Fitting a three-helix minibinder to a greasy, charge-studded membrane protein

The target in this example was microsomal glutathione S-transferase 3 from Agaricaceae, a member of a family of membrane proteins. Its binding site poses a mixed chemical problem. Long stretches of helix offer greasy side chains that want to be covered by other greasy side chains, but arginines, a histidine and a few acids are scattered among them, and each charge left buried without a partner is costly. A binder must therefore cover oil and answer charge on the same surface, often within one turn of a helix. All the structures and binding outcomes here were computed, not measured, and any of them could be mistaken.

Target sequence: MPATFTIPDDYHYVIASLSLPALVCWWQVLTVIKWRARAKIDYPQMYADRAQIEANKNAHIFNCAQHAQQRMENSSTAITGLEYPILAASVCTFWTLARIPYTLGYLTGDPSKRTQYGAAPGFGCNMIFAPIALFVAGKRLYEAKC

The starting binder was a minibinder of 86 residues folded into three helices. Helix 1 supplied most of the contacts, with helices 2 and 3 adding smaller patches.

Starting binder sequence: PSEKEYAYLLIYLALKLAKNAALDLADMSDDEELAKKLFEFFYDIADALVDEDAKEMKERLEELKEETMEEIEEIYEEKKEEEARR

The predicted pose of the binder on its target:
């Protein structure tokens, strides 16, 4: 039986909310480019090695910026929004706003500041979405067997 | 895609969300094993939902698990190095 993707009436909220991660991701890309230049790390190297960090301390901050950028994830918002558009848009918005202080905490290079500024809101959002996605998947598998 | 294939895609996406939760927990906590156990909880549920004969999806789930465990370990390794520089 083929899958059916019905676009809910409120899905425009999901689309609008996805613009926020795009803007934050754009800022993170520019931040990575800035610290790559300061660290003299040539593209396409994603992470500075130990020797590069010891030669140029800006390479440590470059690695921190890359880690923060690599933890952006948006695909689940679009899929979860097919079932719960208002919830998906709301959680996406809050998660994205929390990623700003999270990234700034990473840029300090101090692990305690990452903990202090933004990881908790991101953790909370993902702990809401993951069970919902599993519930939706399990419900669809159960209905397919009936 | 079939309804079963769509459900498997949702399971995979749910596990990616659990990965992000485990990575955020790794940032917040010094307990590496807690972050790994959080991901394994969701992985075990996801693996139980996917039929044994869906070999491609089983392989994708296992690859995601291995990738996640490596990324958790990398976070704690990076934390130790950052502390040593202080």
């Amino acid at each position: 039986m083929p899958a059916t993707f019905t676009i809910p009436d409120d899905y425009h909220y999901v689309i609008a909310s996805l613009s926020l991660p795009a803007l934050v991701c754009w800022w993170q890309v520019l931040t990575v480019i800035k610290w790559r230049a300061r660290a003299k790390i040539d593209y396409p190297q994603m992470y500075a090695d130990r020797a590069q960090i010891e030669a140029n301390k800006n390479a440590h901050i470059f690695n921190c910026a890359q880690h923060a950028q690599q933890r952006m994830e948006n695909s689940s918002t679009a899929i979860t929004g097919l079932e719960y558009p208002i919830l998906a848009a709301s959680v996406c918005t809050f998660w994205t706003l929390a990623r700003i202080p999270y990234t700034l905490g990473y840029l300090t290079g101090d692990p305690s500041k990452r903990t202090q500024y933004g990881a908790a809101p991101g953790f909370g959002c993902n702990m809401i979405f993951a069970p919902i996605a599993l519930f939706v998947a399990g419900k669809r598998l159960y209905e397919a067997k009936c | 895609p079939s309804e079963k294939e769509y459900a498997y895609l949702l399971i995979y996406l749910a596990l990616k969300l659990a990965k992000n939760a485990a990575l955020d927990l790794a940032d917040m906590s010094d307990d590496e094993e807690l972050a790994k156990k959080l991901f394994e909880f969701f992985y075990d549920i996801a693996d139980a939902l996917v039929d044994e004969d869906a070999k491609e999806m089983k392989e994708r789930l296992e690859e995601l698990k291995e990738e996640t465990m490596e990324e958790i370990e990398e976070i704690y390794e990076e934390k130790k190095e950052e502390e040593a520089r202080r």

The first design combined two changes on helix 1, E3K + M28I. In the parent, the binder's E3 formed a salt bridge with the target's R140 and a backbone-to-backbone hydrogen bond with M1, while M28, near the other end of the helix, lay against the target's A119, A120 and F123. The binder with E3K + M28I was predicted to match the parent, so the parent was kept. K3 gave up the salt bridge and rested on the target's A144, while I28 held all three of its old contacts and added T115. The like-for-like swap of one greasy side chain for another probably cost little at position 28, though the pairing hides any separate effects.

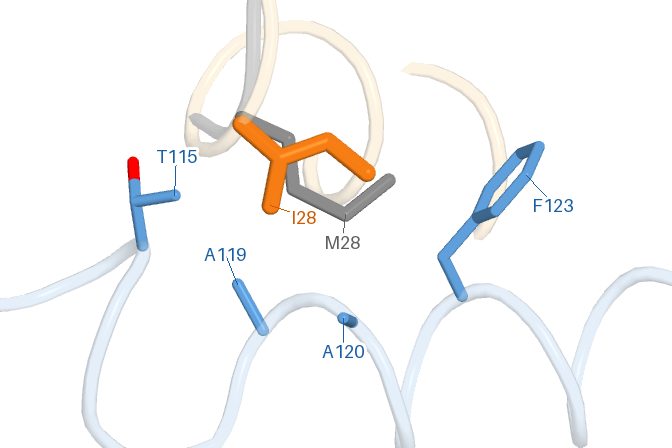
Close-up of M28I, with the old side chain in gray, the new one in orange and the target's T115, A119, A120 and F123 in blue. Here and below, any dashes link polar atoms that lie close in one sampled model; the text counts only contacts that most of the models share.

The next design changed A7 to phenylalanine, A7F. This small residue near the start of helix 1 touched the target's L141. Binding after A7F was predicted to be worse than that of the parent, which stayed in place. The model could not place F7 with any confidence, so there are no new contacts to read. A likely reason is size: a bulky ring may not fit where a single methyl group had sat.

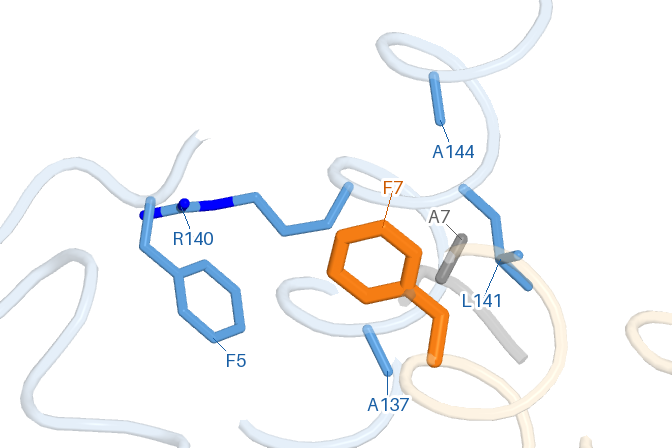
Close-up of A7F with the target's F5, A137, R140, L141 and A144.

One position earlier on helix 1, Y6M replaced an aromatic side chain that lay against the target's A3, F5 and R140. With Y6M engineered in, the target was predicted to find the binder an unchanged partner, and the parent was again retained. M6 kept only F5, the binder's P1 picked up a contact with A3, and the binder's D27 lost its salt bridge with the target's R114. Methionine is also large and greasy, which may be why it served about as well as tyrosine.

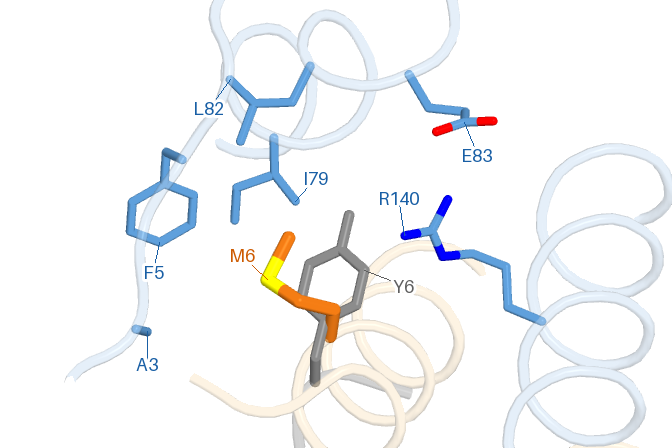
Close-up of Y6M with the target's A3, F5, I79, L82, E83 and R140.

The following design paired D24E on helix 1 with E82A on helix 3. The binder's D24 formed a salt bridge with the target's R99, a side-chain hydrogen bond to the backbone of F123, and contacts with G122 and F123. E82 formed a salt bridge with R114 and touched H60 and P111. Within the binder, D24E + E82A was predicted to increase affinity for the target, and this design became the new parent. E24 kept everything D24 had made and added a hydrogen bond to N126 and a contact with A119. A82 kept only P111. The longer acid plausibly reached more partners, but the two changes came together, so the gain cannot be assigned to either one.

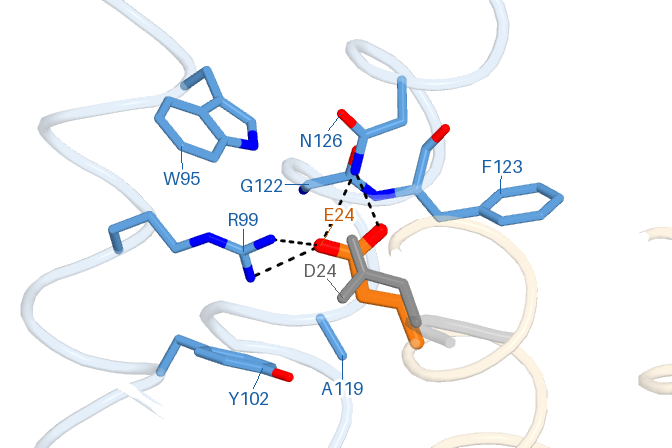
Close-up of D24E with the target's W95, R99, Y102, A119, G122, F123 and N126.

Y8M + F42V came next. The binder's Y8, on helix 1, touched the target's L141, and F42, on helix 2, covered a greasy patch made of M127, A130, P131 and L134. The Y8M + F42V variant looked, by prediction, like a worse binder than the parent, and it was set aside. M8 still reached L141, whereas V42 made only a faint contact with L134. Valine is much smaller than phenylalanine, so lost coverage at position 42 is a reasonable suspect, though the pairing leaves this unproven.

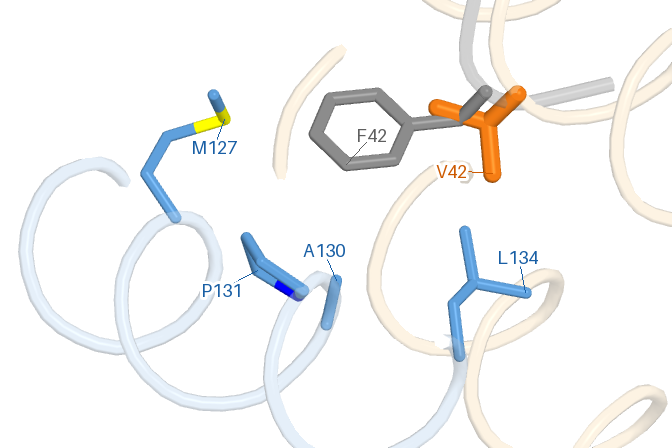
Close-up of F42V with the target's M127, A130, P131 and L134.

Position 24 was then revisited with E24Q, which removes the negative charge but keeps nearly the same size and shape. The parent's E24 held the salt bridge with the target's R99, hydrogen bonds to N126 and the backbone of F123, and contacts with A119, G122 and F123. The effect of E24Q on predicted binding, judged against the parent, was a large reduction, and E24 was kept. Q24 retained both hydrogen bonds but lost the salt bridge and the contact with A119. An uncharged side chain cannot answer the charge of R99, which probably explains at least part of the fall.

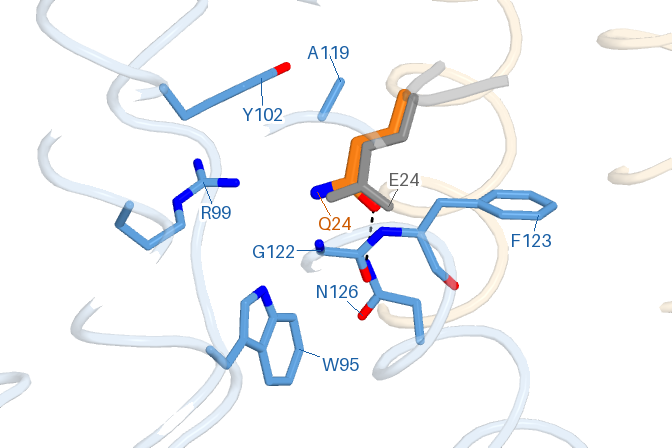
Close-up of E24Q with the target's W95, R99, Y102, A119, G122, F123 and N126.

P1Y + L13N changed the binder's first residue and one in the middle of helix 1. P1 shared a backbone-to-backbone hydrogen bond with the target's A3, and L13 rested on S75. The binder with P1Y + L13N was predicted to underperform the parent by a wide margin, and the parent remained. Y1 kept the backbone hydrogen bond, while N13 touched S75 and I79 only lightly. Putting a polar side chain in place of a greasy one at position 13 may have hurt, but this design alone cannot separate that from the change at position 1.

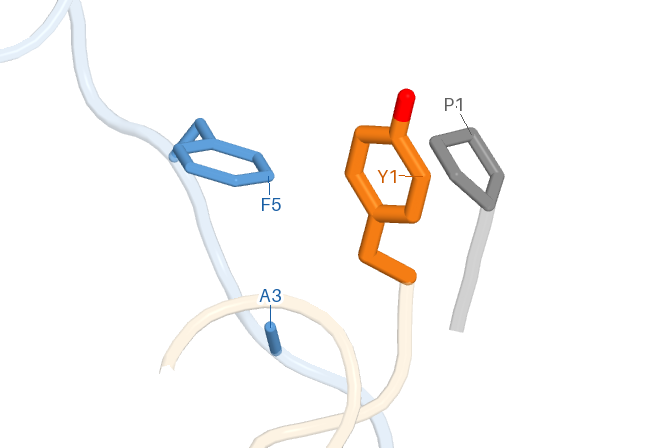
Close-up of P1Y with the target's A3 and F5.

The next pair was E3W + F42I. At this stage the binder's E3 formed its salt bridge with the target's R140, touched A3 and shared a backbone-to-backbone hydrogen bond with M1, while F42 still covered M127, A130, P131 and L134. Binding after E3W + F42I was predicted to be worse than that of the parent, so neither change was carried forward. W3 lay against A3, F5 and R140 and made a side-chain hydrogen bond to the backbone of P2, but I42, like V42 before it, barely met L134. The loss of the aromatic ring at position 42 is again a plausible cause, not an isolated one.

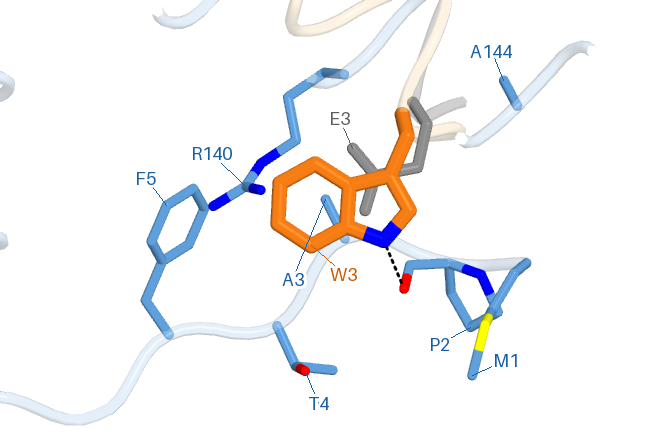
Close-up of E3W with the target's M1, P2, A3, T4, F5, R140 and A144.

L38I was a subtle change on helix 2, exchanging one greasy side chain for another of the same size but different branching. The binder's L38 lay against the target's F123 and M127. With L38I engineered in, the target was predicted to find the binder a tighter partner, and L38I joined the parent. The contacts do not explain this: I38 only grazed M127 and lost F123, and the one gain elsewhere was a contact between the binder's L13 and the target's S76.

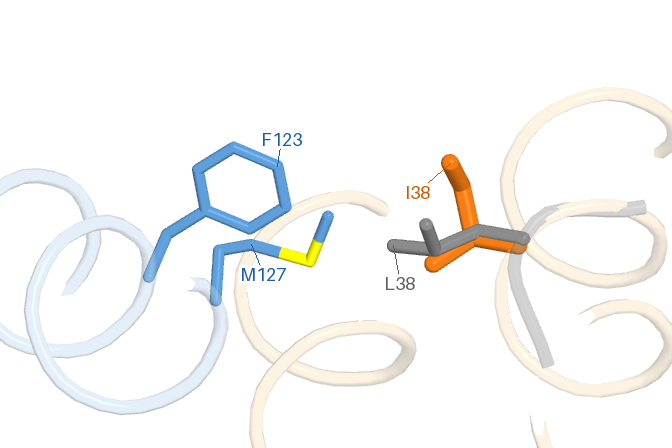
Close-up of L38I with the target's F123 and M127.

L10R was far less conservative, placing a long, positively charged side chain where a greasy one had been. The binder's L10, on helix 1, was packed against the target's I79, V136 and A137. Within the binder, L10R was predicted to increase affinity for the target, and it was added to the parent. R10 kept I79 and A137 and formed a salt bridge with the target's E83, though it also came close to R140, which carries the same charge. The new pairing with E83 probably outweighed that repulsion and the lost contact with V136.

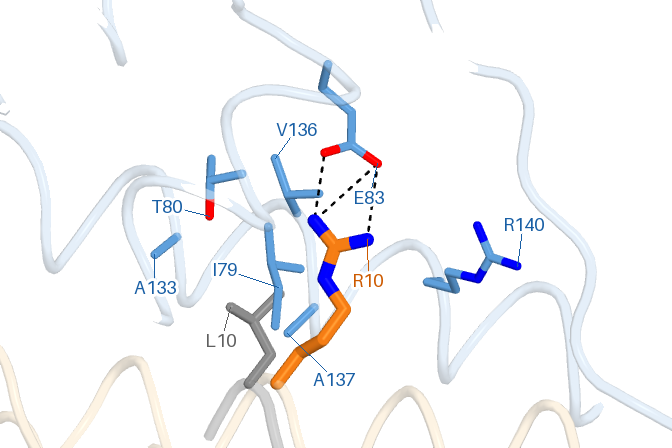
Close-up of L10R with the target's I79, T80, E83, A133, V136, A137 and R140.

Two more helix 1 positions were changed in E3I + K16R. The binder's E3 now touched the target's A3, made a side-chain hydrogen bond to the backbone of T4 and kept its salt bridge with R140, while K16 formed a salt bridge with E73. The E3I + K16R variant looked, by prediction, like a worse binder than the parent, which was left as it was. R16 preserved the pairing with E73, as its matching charge would suggest. I3 could not pair with R140 and instead met M1 and A3. That lost charge may have mattered, but E3K had also lost it, alongside M28I, without a predicted penalty, so the cause stays open.

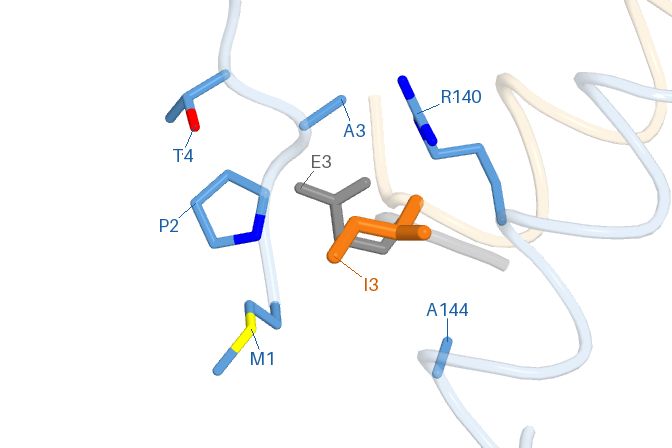
Close-up of E3I with the target's M1, P2, A3, T4, R140 and A144.

L13Q tested position 13 by itself. The binder's L13 rested on the target's S75. The effect of L13Q on predicted binding, judged against the parent, was a reduction, and L13 was retained. Q13 did form a hydrogen bond to S75, but the binder's E3 lost its hydrogen bond to the backbone of T4. The new bond evidently did not make up for replacing a greasy side chain with a polar one, if polarity was indeed the cause.

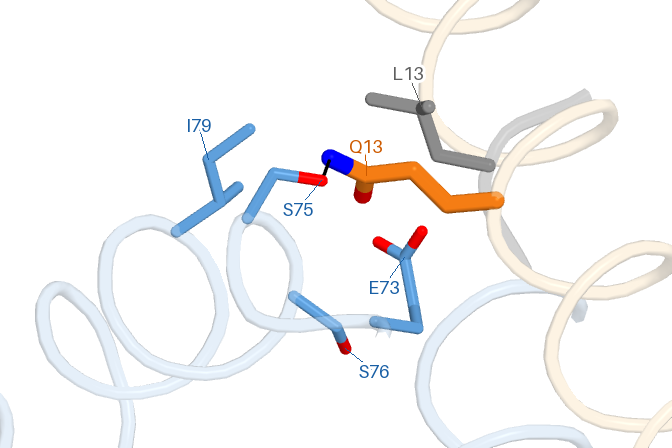
Close-up of L13Q with the target's E73, S75, S76 and I79.

I11W enlarged a greasy residue on helix 1 that lay against the target's L134. The binder with I11W was predicted to underperform the parent by a wide margin, and I11 stayed. The model gave no dependable position for W11. Tryptophan is much bulkier than isoleucine, so crowding is the likeliest explanation.

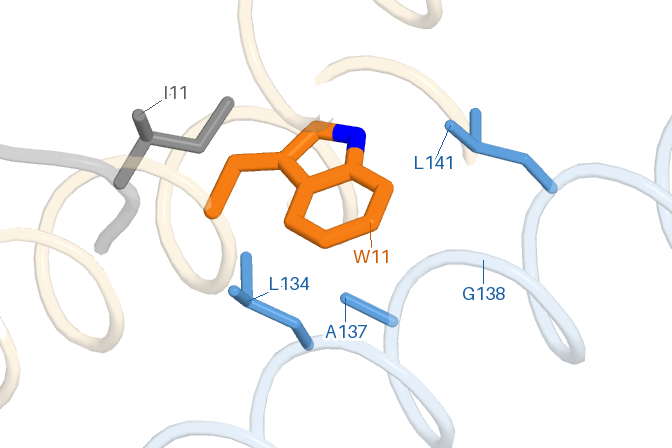
Close-up of I11W with the target's L134, A137, G138 and L141.

E24S returned to position 24 with a short, uncharged side chain. In the parent, the binder's E24 formed a salt bridge with the target's R99, hydrogen bonds to W95, N126 and the backbone of F123, and contacts with A119, G122 and F123. Binding after E24S was predicted to be worse than that of the parent, and the glutamate was kept. S24 touched only F123. Like glutamine, serine has no charge to offer R99. The contacts do not show why the predicted loss was smaller here than with E24Q, which kept more of them.

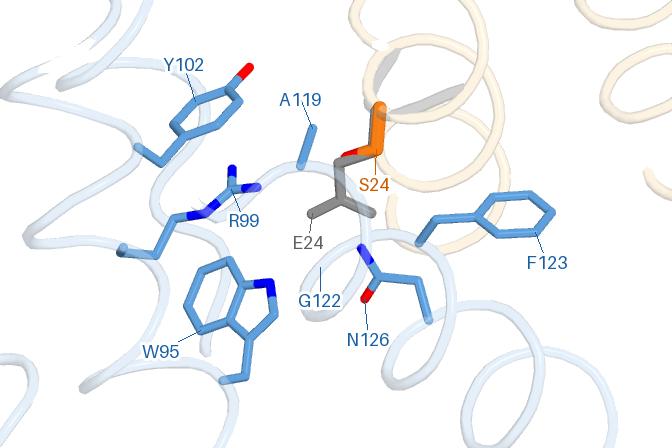
Close-up of E24S with the target's W95, R99, Y102, A119, G122, F123 and N126.

L13V kept position 13 greasy but made it smaller. The parent's L13 rested on the target's S75. With L13V engineered in, the target was predicted to find the binder a much looser partner, and the parent was unchanged. V13 met S76 instead of S75, and the binder's E24 and D27 lost hydrogen bonds to W95 and Y102. The shorter side chain may fill the spot less well, but the contacts alone hardly account for so large a fall.

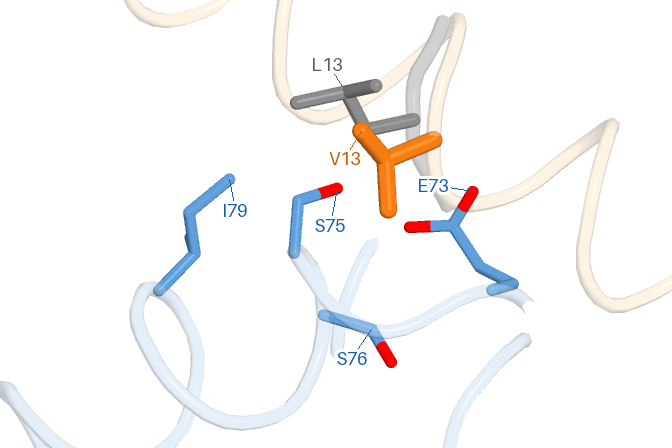
Close-up of L13V with the target's E73, S75, S76 and I79.

I11A took position 11 the opposite way from tryptophan, trimming the side chain that lay against the target's L134. Within the binder, I11A was predicted to decrease affinity for the target greatly, and the isoleucine was kept. A11 made only slight contact with L134 and A137. Alanine is probably too small to cover the greasy surface that isoleucine had covered.

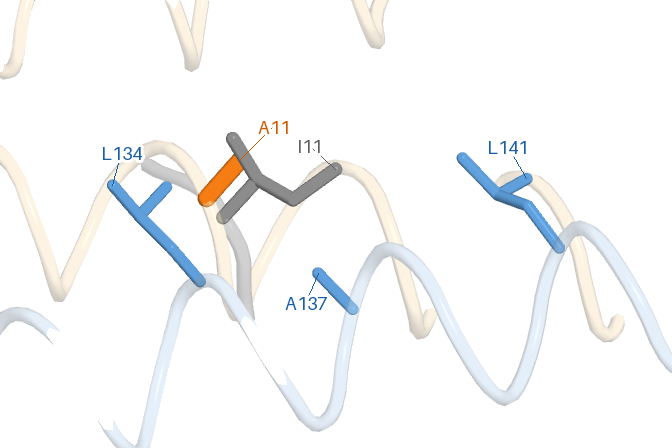
Close-up of I11A with the target's L134, A137 and L141.

I11V + F42Q altered helices 1 and 2 together. The binder's I11 lay against the target's L134, and F42 covered M127, A130 and P131. The I11V + F42Q variant looked, by prediction, like a far worse binder than the parent, and it was not adopted. Neither new side chain could be placed reliably. A polar glutamine suits a greasy patch poorly, and valine is slightly smaller than isoleucine, but the shares of the loss cannot be divided.

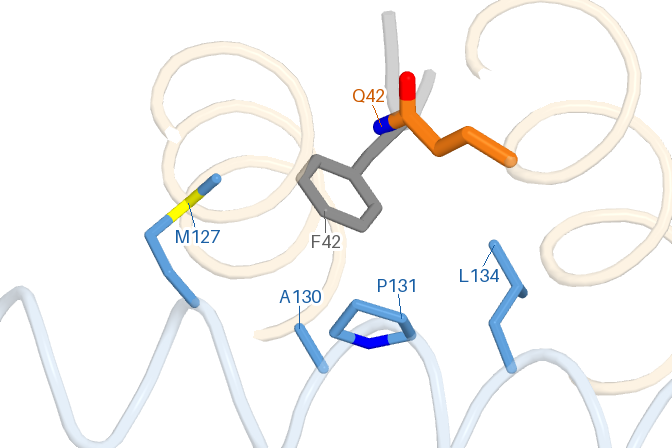
Close-up of F42Q, laid onto the earlier design's pose, with the target's M127, A130, P131 and L134.

The last design joined E3D on helix 1 to E78K on helix 3. The binder's E3 touched the target's A3, made its side-chain hydrogen bond to the backbone of T4 and formed a salt bridge with R140. E78 formed a salt bridge with R114, a hydrogen bond to H60 and contacts with H60 and P111. The effect of E3D + E78K on predicted binding, judged against the parent, was a large reduction, and the parent stood. Neither new residue had a trustworthy position. E78K reverses the charge facing R114, which probably hurt, although E3D may have contributed.

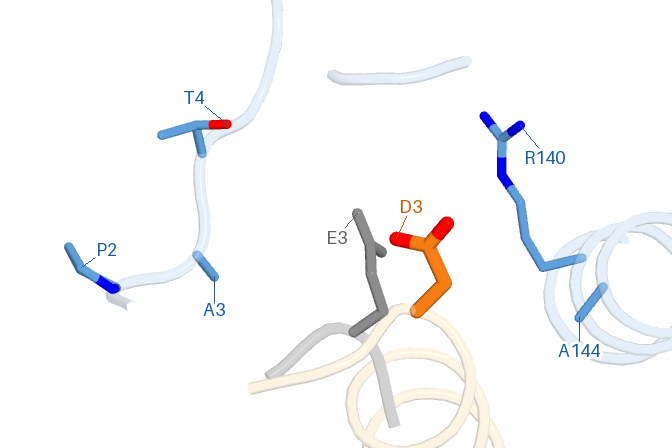
Close-up of E3D with the target's P2, A3, T4, R140 and A144.

The best design overall was therefore the parent carrying D24E, E82A, L38I and L10R, and it was predicted to bind far better than the starting binder.

Final binder sequence: PSEKEYAYLRIYLALKLAKNAALELADMSDDEELAKKIFEFFYDIADALVDEDAKEMKERLEELKEETMEEIEEIYEEKKEAEARR

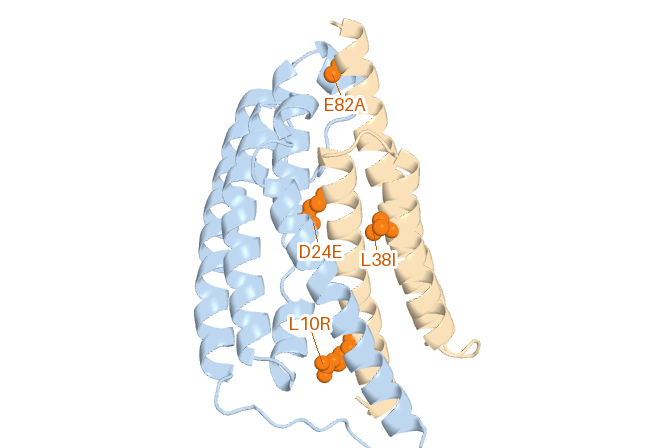
The whole final complex, with the target in pale blue, the binder in pale orange and the side chains that differ from the start shown as orange spheres.

Taken together, the predictions favor a binder whose first helix alternates greasy and charged side chains to match this target. At position 24 they favor glutamate, which can pair with the target's R99; both uncharged replacements were predicted to cost binding. At position 10 they favor arginine, which can reach E83 while still covering I79 and A137. Position 11, against L134, calls for a mid-sized greasy side chain: alanine and tryptophan each fared much worse alone. Position 13 favors leucine over valine or glutamine, though the contacts explain this only in part. Position 7 is best kept small, since phenylalanine was predicted to weaken binding.

On helix 2, isoleucine was preferred at position 38 for reasons the contacts do not reveal. Phenylalanine appears to suit position 42, where it covers M127, A130 and P131, but every replacement there was tried alongside another change. The same caution applies to E78, which faces R114 and H60, to E3 near R140, and to A82, which arrived together with D24E. Position 6 seems more forgiving, as tyrosine and methionine were predicted to be equivalent. The things to avoid are removing the acid that faces R99, overfilling or hollowing out the greasy contact at L134, and, more tentatively, placing a positive charge opposite R114.